The target is the ribonuclease P protein component from the Parcubacteria group.

Target sequence: MLKKTLRLSRADLDAFFRKRSKFAAGKLVSARFAENNLKYSRFAFVASFEDKQKKKGRAVLRNLLRRRISEIIRIMSENVKAGLDIVFFIKLKNQKAPAHEDLKEDILYVLSKSHLSRSIL

Starting binder sequence: QDEEEGRELYEFLKFFFDFMPKKLKKIFKDIVKRYGIPEDGNFSEEALEKLTKLFNDFARYLLKENEQ

Folding the sequences together gives this model.
Amino acid sequence: MLKKTLRLSRADLDAFFRKRSKFAAGKLVSARFAENNLKYSRFAFVASFEDKQKKKGRAVLRNLLRRRISEIIRIMSENVKAGLDIVFFIKLKNQKAPAHEDLKEDILYVLSKSHLSRSIL
Amino acid sequence: QDEEEGRELYEFLKFFFDFMPKKLKKIFKDIVKRYGIPEDGNFSEEALEKLTKLFNDFARYLLKENEQ
């Protein structure tokens, strides 16, 4: 679980979406990001389901993905540039959780593509 | 410069098109039909304003869906 100080609250997200932000996309994941005035970066995760899909079970899948993505970001947070608010949007086709490695690879790709990673060692 | 912003907004909305509610899908299609998709990403101020509003509406929808 990410530390509370590294998480964007609902109020933070509302403010974030009123600002201009940059975007990058992978296959499953996209990120919007903007500079903050802090010495650290903050994160949020938003699951997106196809409109035609059943709503039953969405909360379970959303919470599972939130835990997995939080762990991925916790492990690699030292390699993320400081001073950014970053919102990850995750596409969930057929109400299925993607494989953990697929999520990890796509997040790393999006961060690299957006130049949000510090260094590769 | 708003050139990258327009392209980025369009790409985000296109990325999530199948995930939009029907009402928002229609608005996205109407914007694309009316203003076109510039290859250089130079959307008019009018198109940018409408894409921004659509993005904000979709983001609010997603946040509401994720509170449960």

Every structure and binding outcome here is a computed prediction, and nothing has been measured.

The F19A/F55S/A59V variant is predicted to bind the target better than the starting binder, and it becomes the working design. In the binder's first helix, Ala19 gives up most of phenylalanine's contact with the target's Ser48, Phe49, Glu50, Lys91 and Leu92. In the third helix, Ser55 replaces a ring lying against the target's Phe17 and Arg32 with a hydrogen bond to Arg32, while Val59 offers Phe17 a larger nonpolar side chain. Those pairings may outweigh the lost contact, though no single mutation can take the credit.

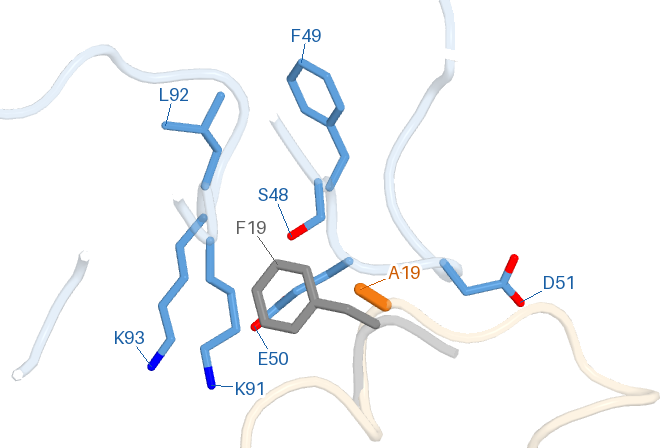
F19A near target residues Ser48, Phe49, Glu50 and Lys91, with the old side chain in gray, the new one in orange and the target's residues in blue. Throughout, dashed lines are the polar contacts of just the one model drawn; the text follows the consensus of the predictions, so the two can differ.

With F12L and F15Y, the binder is expected to bind far less strongly, so both are dropped. In the working design, Phe12 rests against the target's Phe23, Arg32 and Phe89, and Phe15, a helical turn along, meets Phe23, Ala25, Ser30 and Lys91. The variant cannot be placed reliably on the target. Leucine may fill too little space, or tyrosine's hydroxyl may fit poorly.

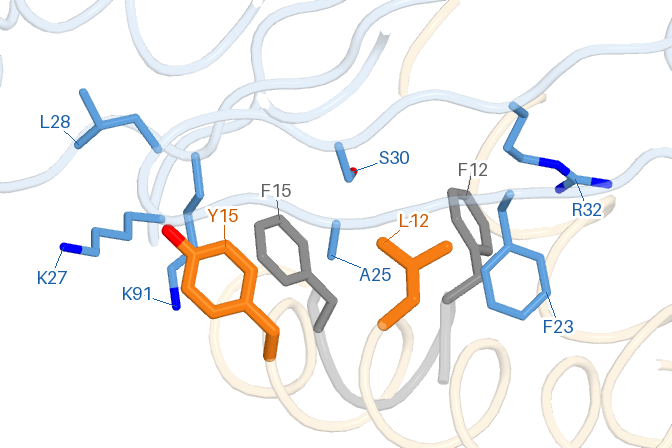
F12L and F15Y with target residues Phe23, Ser30, Arg32 and Lys91.

The F16R substitution sharply reduces predicted affinity and is not kept. The binder's Phe16 sits among the target's Ser48, Phe89 and Lys91, and with arginine there, no dependable complex emerges. Losing the ring while bringing a positive charge close to Lys91 is a plausible cause.

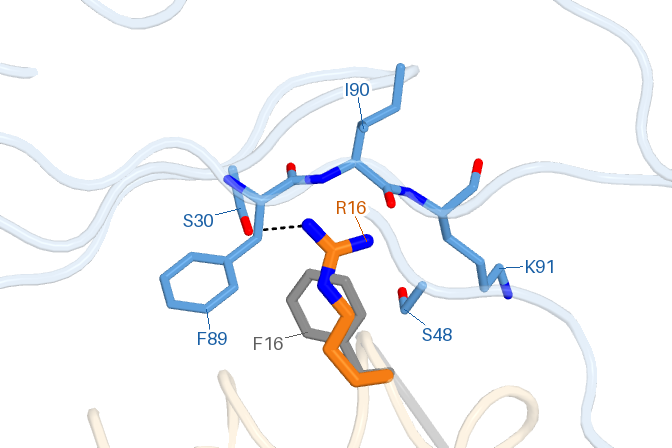
F16R beside the target's Ser48, Phe89 and Lys91.

The F15Q/M20K/L63E variant is predicted to bind far worse and is discarded. It removes the binder's Phe15 ring and puts a charge in place of Leu63, which lies against the target's Arg10 and Phe17. The binder's Met20, in a loop, has no consistent contact to lose. The modelled complex is too uncertain to interpret, but stripping nonpolar surface from both contacting helices seems a likely problem.

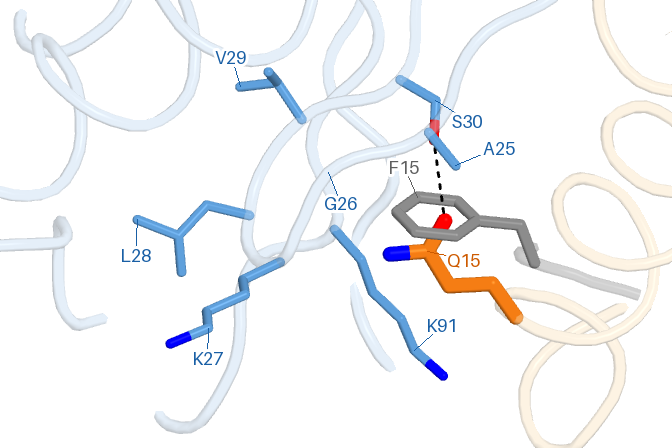
F15Q near the target's Ala25, Lys27, Ser30 and Lys91.

If the binder carries F12W alone, it is expected to bind less strongly, so Phe12 stays. Tryptophan keeps the target's Phe23, Arg32 and Phe89 as neighbors and adds a hydrogen bond to Ser30. However, the target's Phe23 changes partners, leaving the binder's Glu11 and Phe15 for Glu8 and Leu9. The larger ring may fit less comfortably, though the contacts show no clear cause.

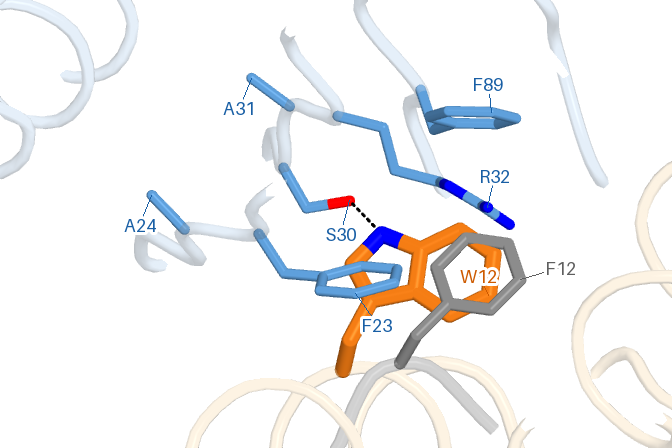
F12W among the target's Phe23, Ser30, Arg32 and Phe89.

Together, E5M and A19R are about neutral for predicted affinity, and neither is carried forward. Met5 leans on the target's Arg20 much as glutamate does. Arg19 reaches well beyond alanine, hydrogen bonding to the target's backbone at Ser48 and Leu92, and the binder's Asp18 gains a salt bridge to the target's Lys91. But Arg19 also brings its positive charge near that lysine, which may offset the gains.

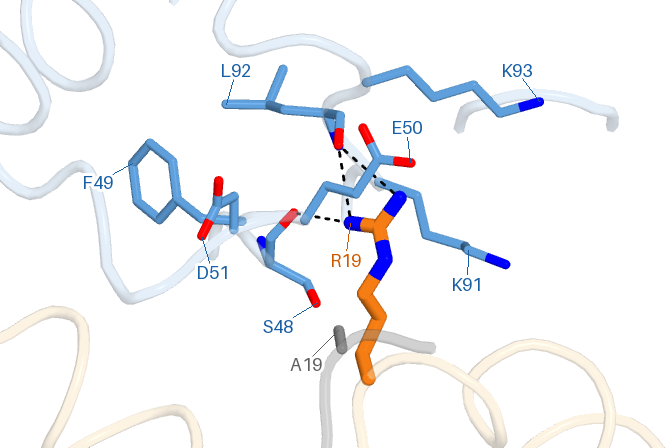
A19R with the target's Ser48, Glu50, Lys91 and Leu92.

The D18L/L63I/N66A variant is computed to bind far worse and is set aside. In the working design, Asp18 touches the target's Glu50, Leu63 meets Arg10 and Phe17, and Asn66 hydrogen bonds to the backbone of Ala47. Alanine cannot make that side-chain bond, and isoleucine branches differently from leucine. Without a trustworthy structure of the new complex, the cause remains open.

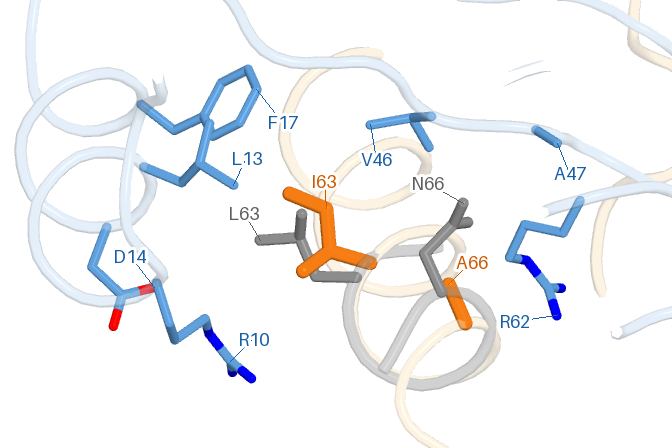
L63I and N66A with the target's Arg10, Phe17, Ala47 and Arg62.

Given E4D, E5Q and S55R, the binder is predicted to bind less strongly, and the working design stands. Position 4 only grazes the target's Arg20 before and after, while Gln5 has less contact with it than glutamate does. Arg55 trades serine's hydrogen bond to the target's Arg32 for a positive charge beside it. That repulsion is a reasonable suspect, although it is not tested alone.

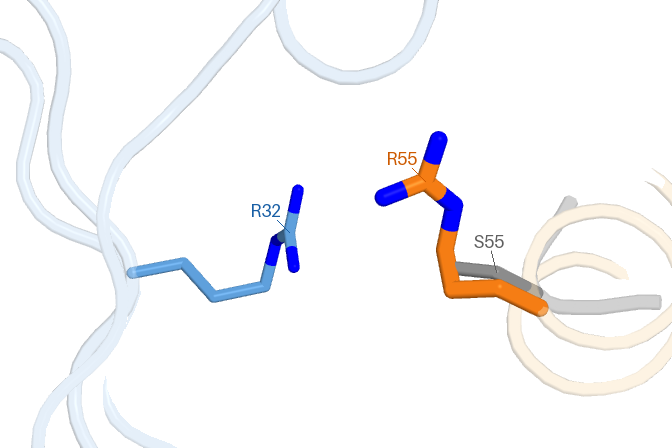
S55R next to the target's Arg32.

The E5Y substitution greatly enhances predicted affinity and joins the working design. Glutamate at this first-helix position contacts only the target's Arg20, whereas tyrosine reaches both Arg20 and Phe23. The binder's Glu8 and Leu9 take over from Glu11 and Phe15 around Phe23, and its Phe12 picks up the target's Ser30. F12W causes a similar exchange around Phe23 without benefit, so the gain more likely comes from the tyrosine itself, whose flat ring suits both arginine and phenylalanine as neighbors.

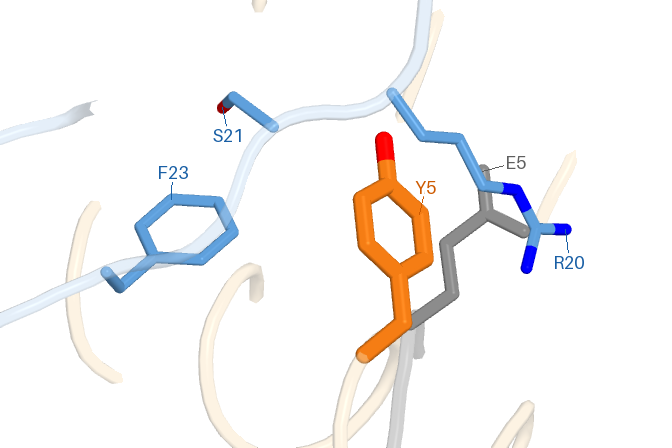
E5Y beside the target's Arg20, Ser21 and Phe23.

The A19V/V59E variant is predicted to bind far worse than this new working design and is dropped. Val19 makes contact with the target's Glu50 and Lys91. At binder position 59, valine lies against the target's Phe17 and Phe89, while glutamate keeps Phe17, loses Phe89 and forms a salt bridge with Arg32. The binder's Phe16 also loses touch with the target's Ser30 and Ser48. The salt bridge may not repay the cost of drawing a charge out of water onto an aromatic patch.

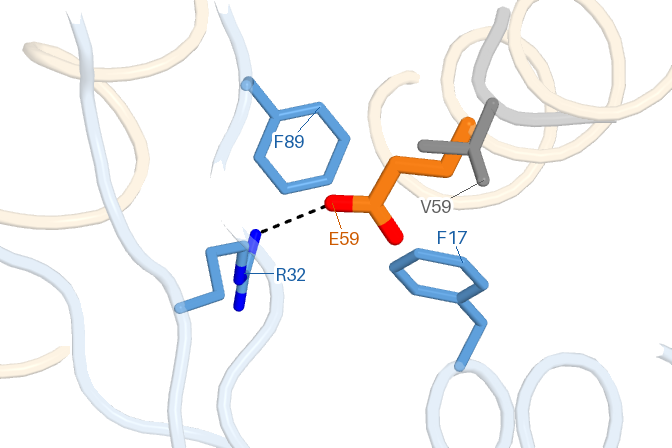
V59E with the target's Phe17, Arg32 and Phe89.

With E8A, M20K and N56D, the binder is expected to bind much less strongly, so none is kept. Ala8 touches the target's Lys22, whereas Glu8 touches Phe23. Binder positions 20 and 56 remain at the fringe of the interface. More tellingly, the binder's Tyr5 and Leu9 both lose Phe23 as Glu11 and Phe15 return to it, suggesting that these mutations undo the arrangement that comes with E5Y.

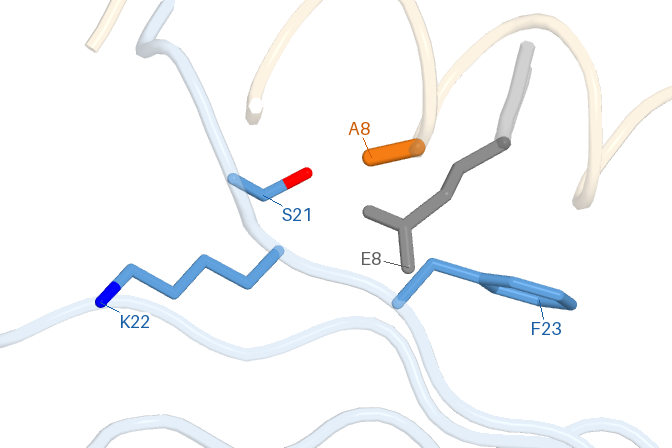
E8A near the target's Ser21, Lys22 and Phe23.

The F15N and V59Y substitutions reduce modelled affinity and are left behind. Asn15 retains a backbone hydrogen bond to the target's Lys91 but lacks the ring's contacts with Lys27, Leu28 and Lys91. Tyr59 stays on the target's Phe17 and reaches Leu13 in place of Phe89. Either the lost nonpolar surface at 15 or the added bulk at 59 could be responsible.

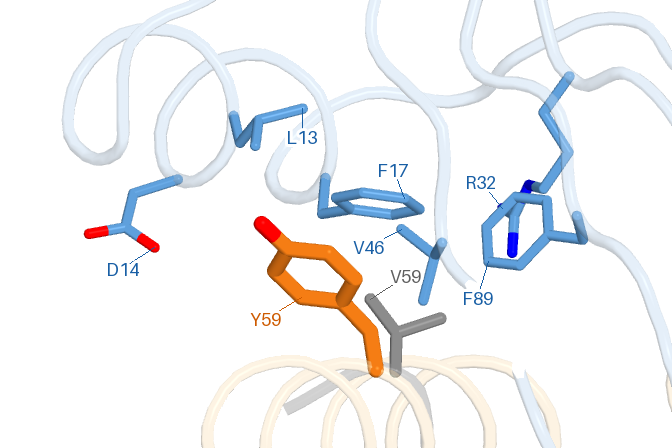
V59Y among the target's Leu13, Phe17 and Phe89.

The E8K/F16Y/N66R variant is predicted to bind about equally well, leaving the working design unchanged. Lys8 still rests on the target's Phe23, hinting that side-chain length matters more than charge there. Tyr16 keeps a ring against the target's Phe89 and Lys91 and adds hydrogen bonds to Ser30 and the Phe89 backbone. Arg66 bonds to the target's backbone at Phe45 instead of Ala47. Each may be a fair replacement, or gains and losses may cancel.

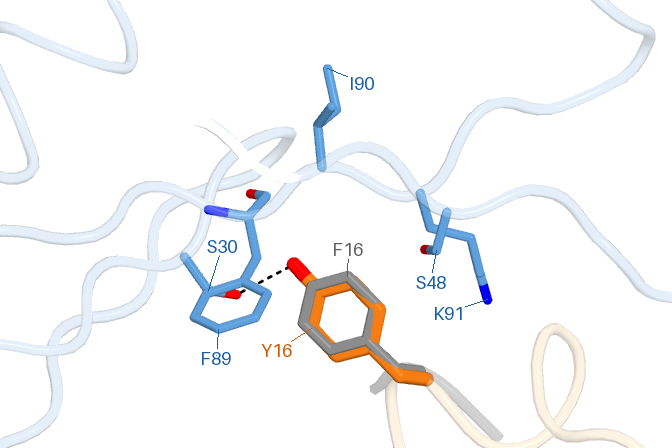
F16Y with the target's Ser30, Phe89, Ile90 and Lys91.

If the binder takes on A19M and N66S, it is expected to bind about as strongly, and the pair is not adopted. Met19 settles against the target's Ser48, Phe49, Glu50 and Lys91, a site that alanine hardly reaches. Ser66 still touches the target's Arg62 but loses Val46 and the hydrogen bond to Ala47. That bond appears dispensable, at least when position 19 adds contact.

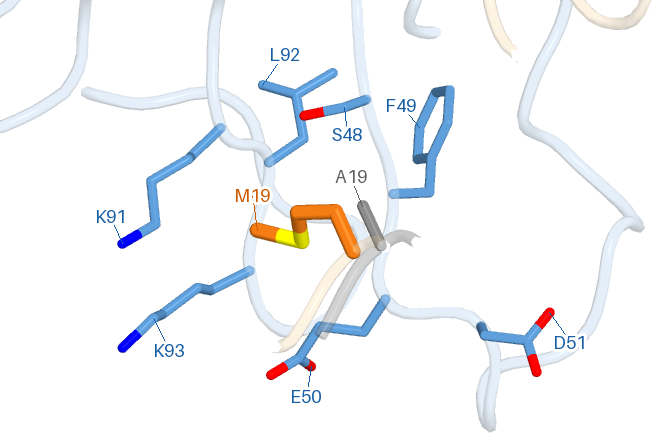
A19M beside the target's Ser48, Phe49, Glu50 and Lys91.

The L9F/D18N/P21T variant is computed to bind far worse and is discarded. Leu9 lies against the target's Phe23, but Phe9 merely brushes Arg32, and the binder's Tyr5 loses Phe23 as well. Asn18 gives up a backbone hydrogen bond with the target's Asp51, while binder position 21 stays peripheral. Disruption around Phe23 is again a plausible explanation.

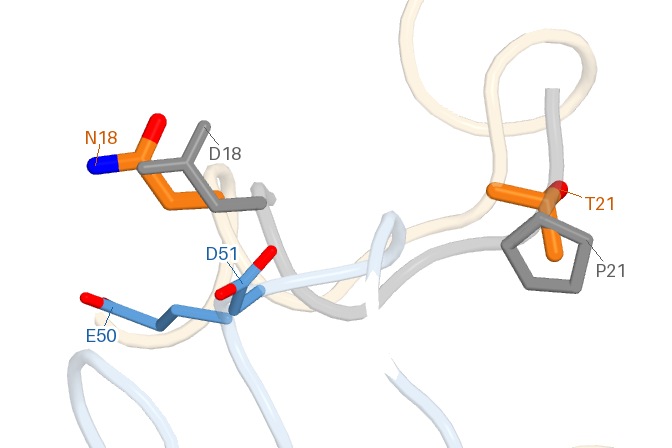
D18N and P21T near the target's Glu50 and Asp51.

The D18P substitution is roughly neutral for predicted affinity, so Asp18 remains. Proline touches the target's Glu50 and removes a negative charge from beside it, but the backbone hydrogen bond with Asp51 disappears. These effects may balance. The result also suggests that losing aspartate is not, in itself, why the D18L and D18N combinations fare poorly.

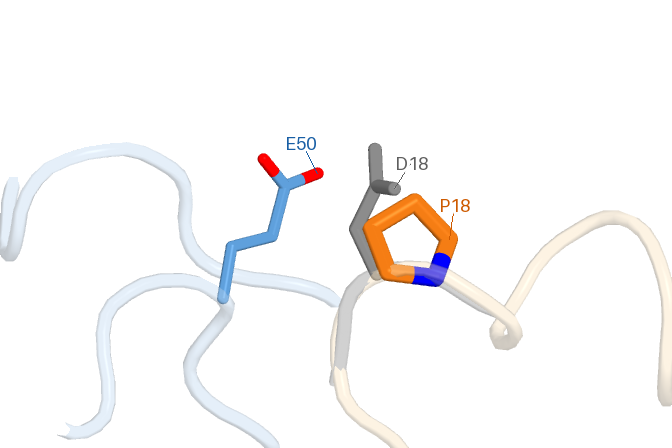
D18P next to the target's Glu50.

With Y5A and K22E, the binder is predicted to bind far less strongly, and both are rejected. Ala5 only skims the target's Arg20 and no longer reaches Phe23, which the binder's Leu9 also loses. The binder's Lys22, in its second helix, has just a faint contact with the target's Asp51 to give up. Given the effect of E5Y alone, the missing ring is the likelier cause.

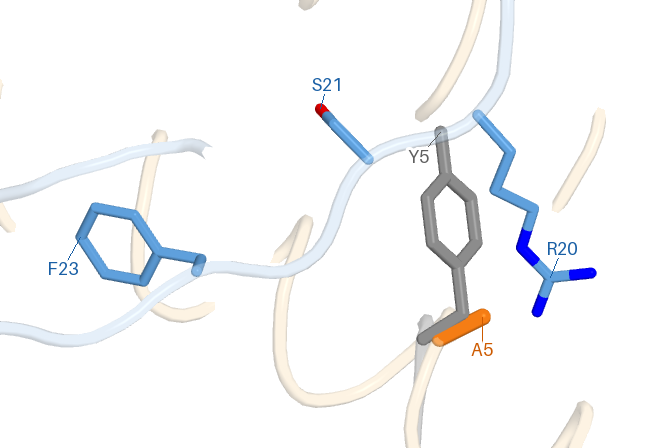
Y5A with the target's Arg20, Ser21 and Phe23.

The A19H and Q68Y substitutions enhance predicted affinity, and both enter the working design. Where alanine makes only glancing contact, His19 hydrogen bonds to the target's Ser48 side chain and the backbone of Ser48 and Phe49, while nestling against Phe49, Glu50 and Lys91. At the binder's C-terminus, Tyr68 replaces a scarcely engaged glutamine, lying against the target's Arg10, Leu13 and Phe45 and hydrogen bonding to Arg10 and the Phe45 backbone. The binder's Glu67 moves its salt bridge from Arg10 to Arg62, and Asp18 gains one with Lys91. Both new rings combine surface contact with polar bonds, so either or both could supply the gain.

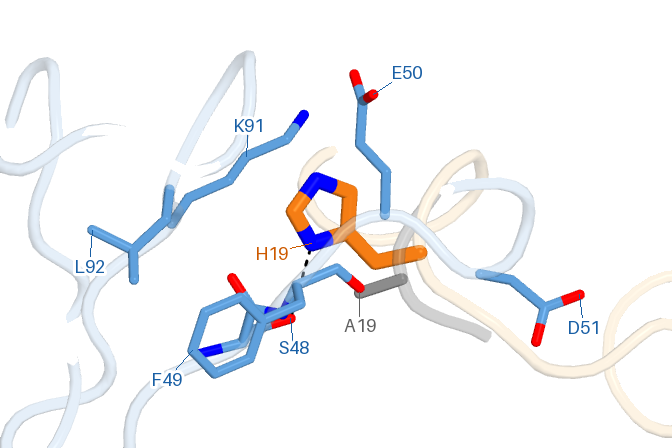
A19H among the target's Ser48, Phe49, Glu50 and Lys91.

The best design overall carries E5Y, F19H, F55S, A59V and Q68Y relative to the start. It is predicted to bind far better than the starting binder, with a confidently modelled interface.

Final binder sequence: QDEEYGRELYEFLKFFFDHMPKKLKKIFKDIVKRYGIPEDGNFSEEALEKLTKLSNDFVRYLLKENEY

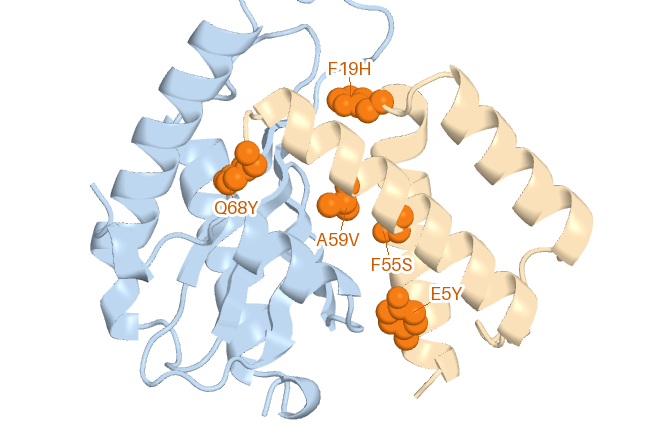
The whole final complex, with the target in pale blue, the binder in pale orange and side chains that differ from the start as orange spheres.

The predictions favor a binder with an aromatic face on its first helix. Tyr5, spanning the target's Arg20 and Phe23, is the clearest individual gain, and Glu8 and Leu9 join it around Phe23. Phenylalanines at binder positions 12, 15 and 16 cover the surface around the target's Ser30, Phe89 and Lys91. Position 12 prefers phenylalanine to tryptophan, while 16 appears to accept tyrosine.

On the third helix, the favored pattern is a small polar residue at 55 facing the target's Arg32, a compact nonpolar one at 59 against Phe17 and Phe89, and leucine at 63 beside Arg10 and Leu13. The binder's Leu62 also lies in the interface but is untested, and position 66 seems to accept several polar side chains. Rings that can hydrogen bond at 19 and 68 help as a pair, reaching the target's backbone around Ser48 and Phe45.

The predictions disfavor arginine at 16 and, on the evidence of combined mutations, positive charge at 55, negative charge at 59 or 63, and loss of the rings at 5, 12 or 15. Variants that pull Tyr5 away from the target's Phe23 also fare badly. An extra hydrogen bond or salt bridge does not guarantee better predicted binding, so the safer course is to add polar contacts while preserving the aromatic fit.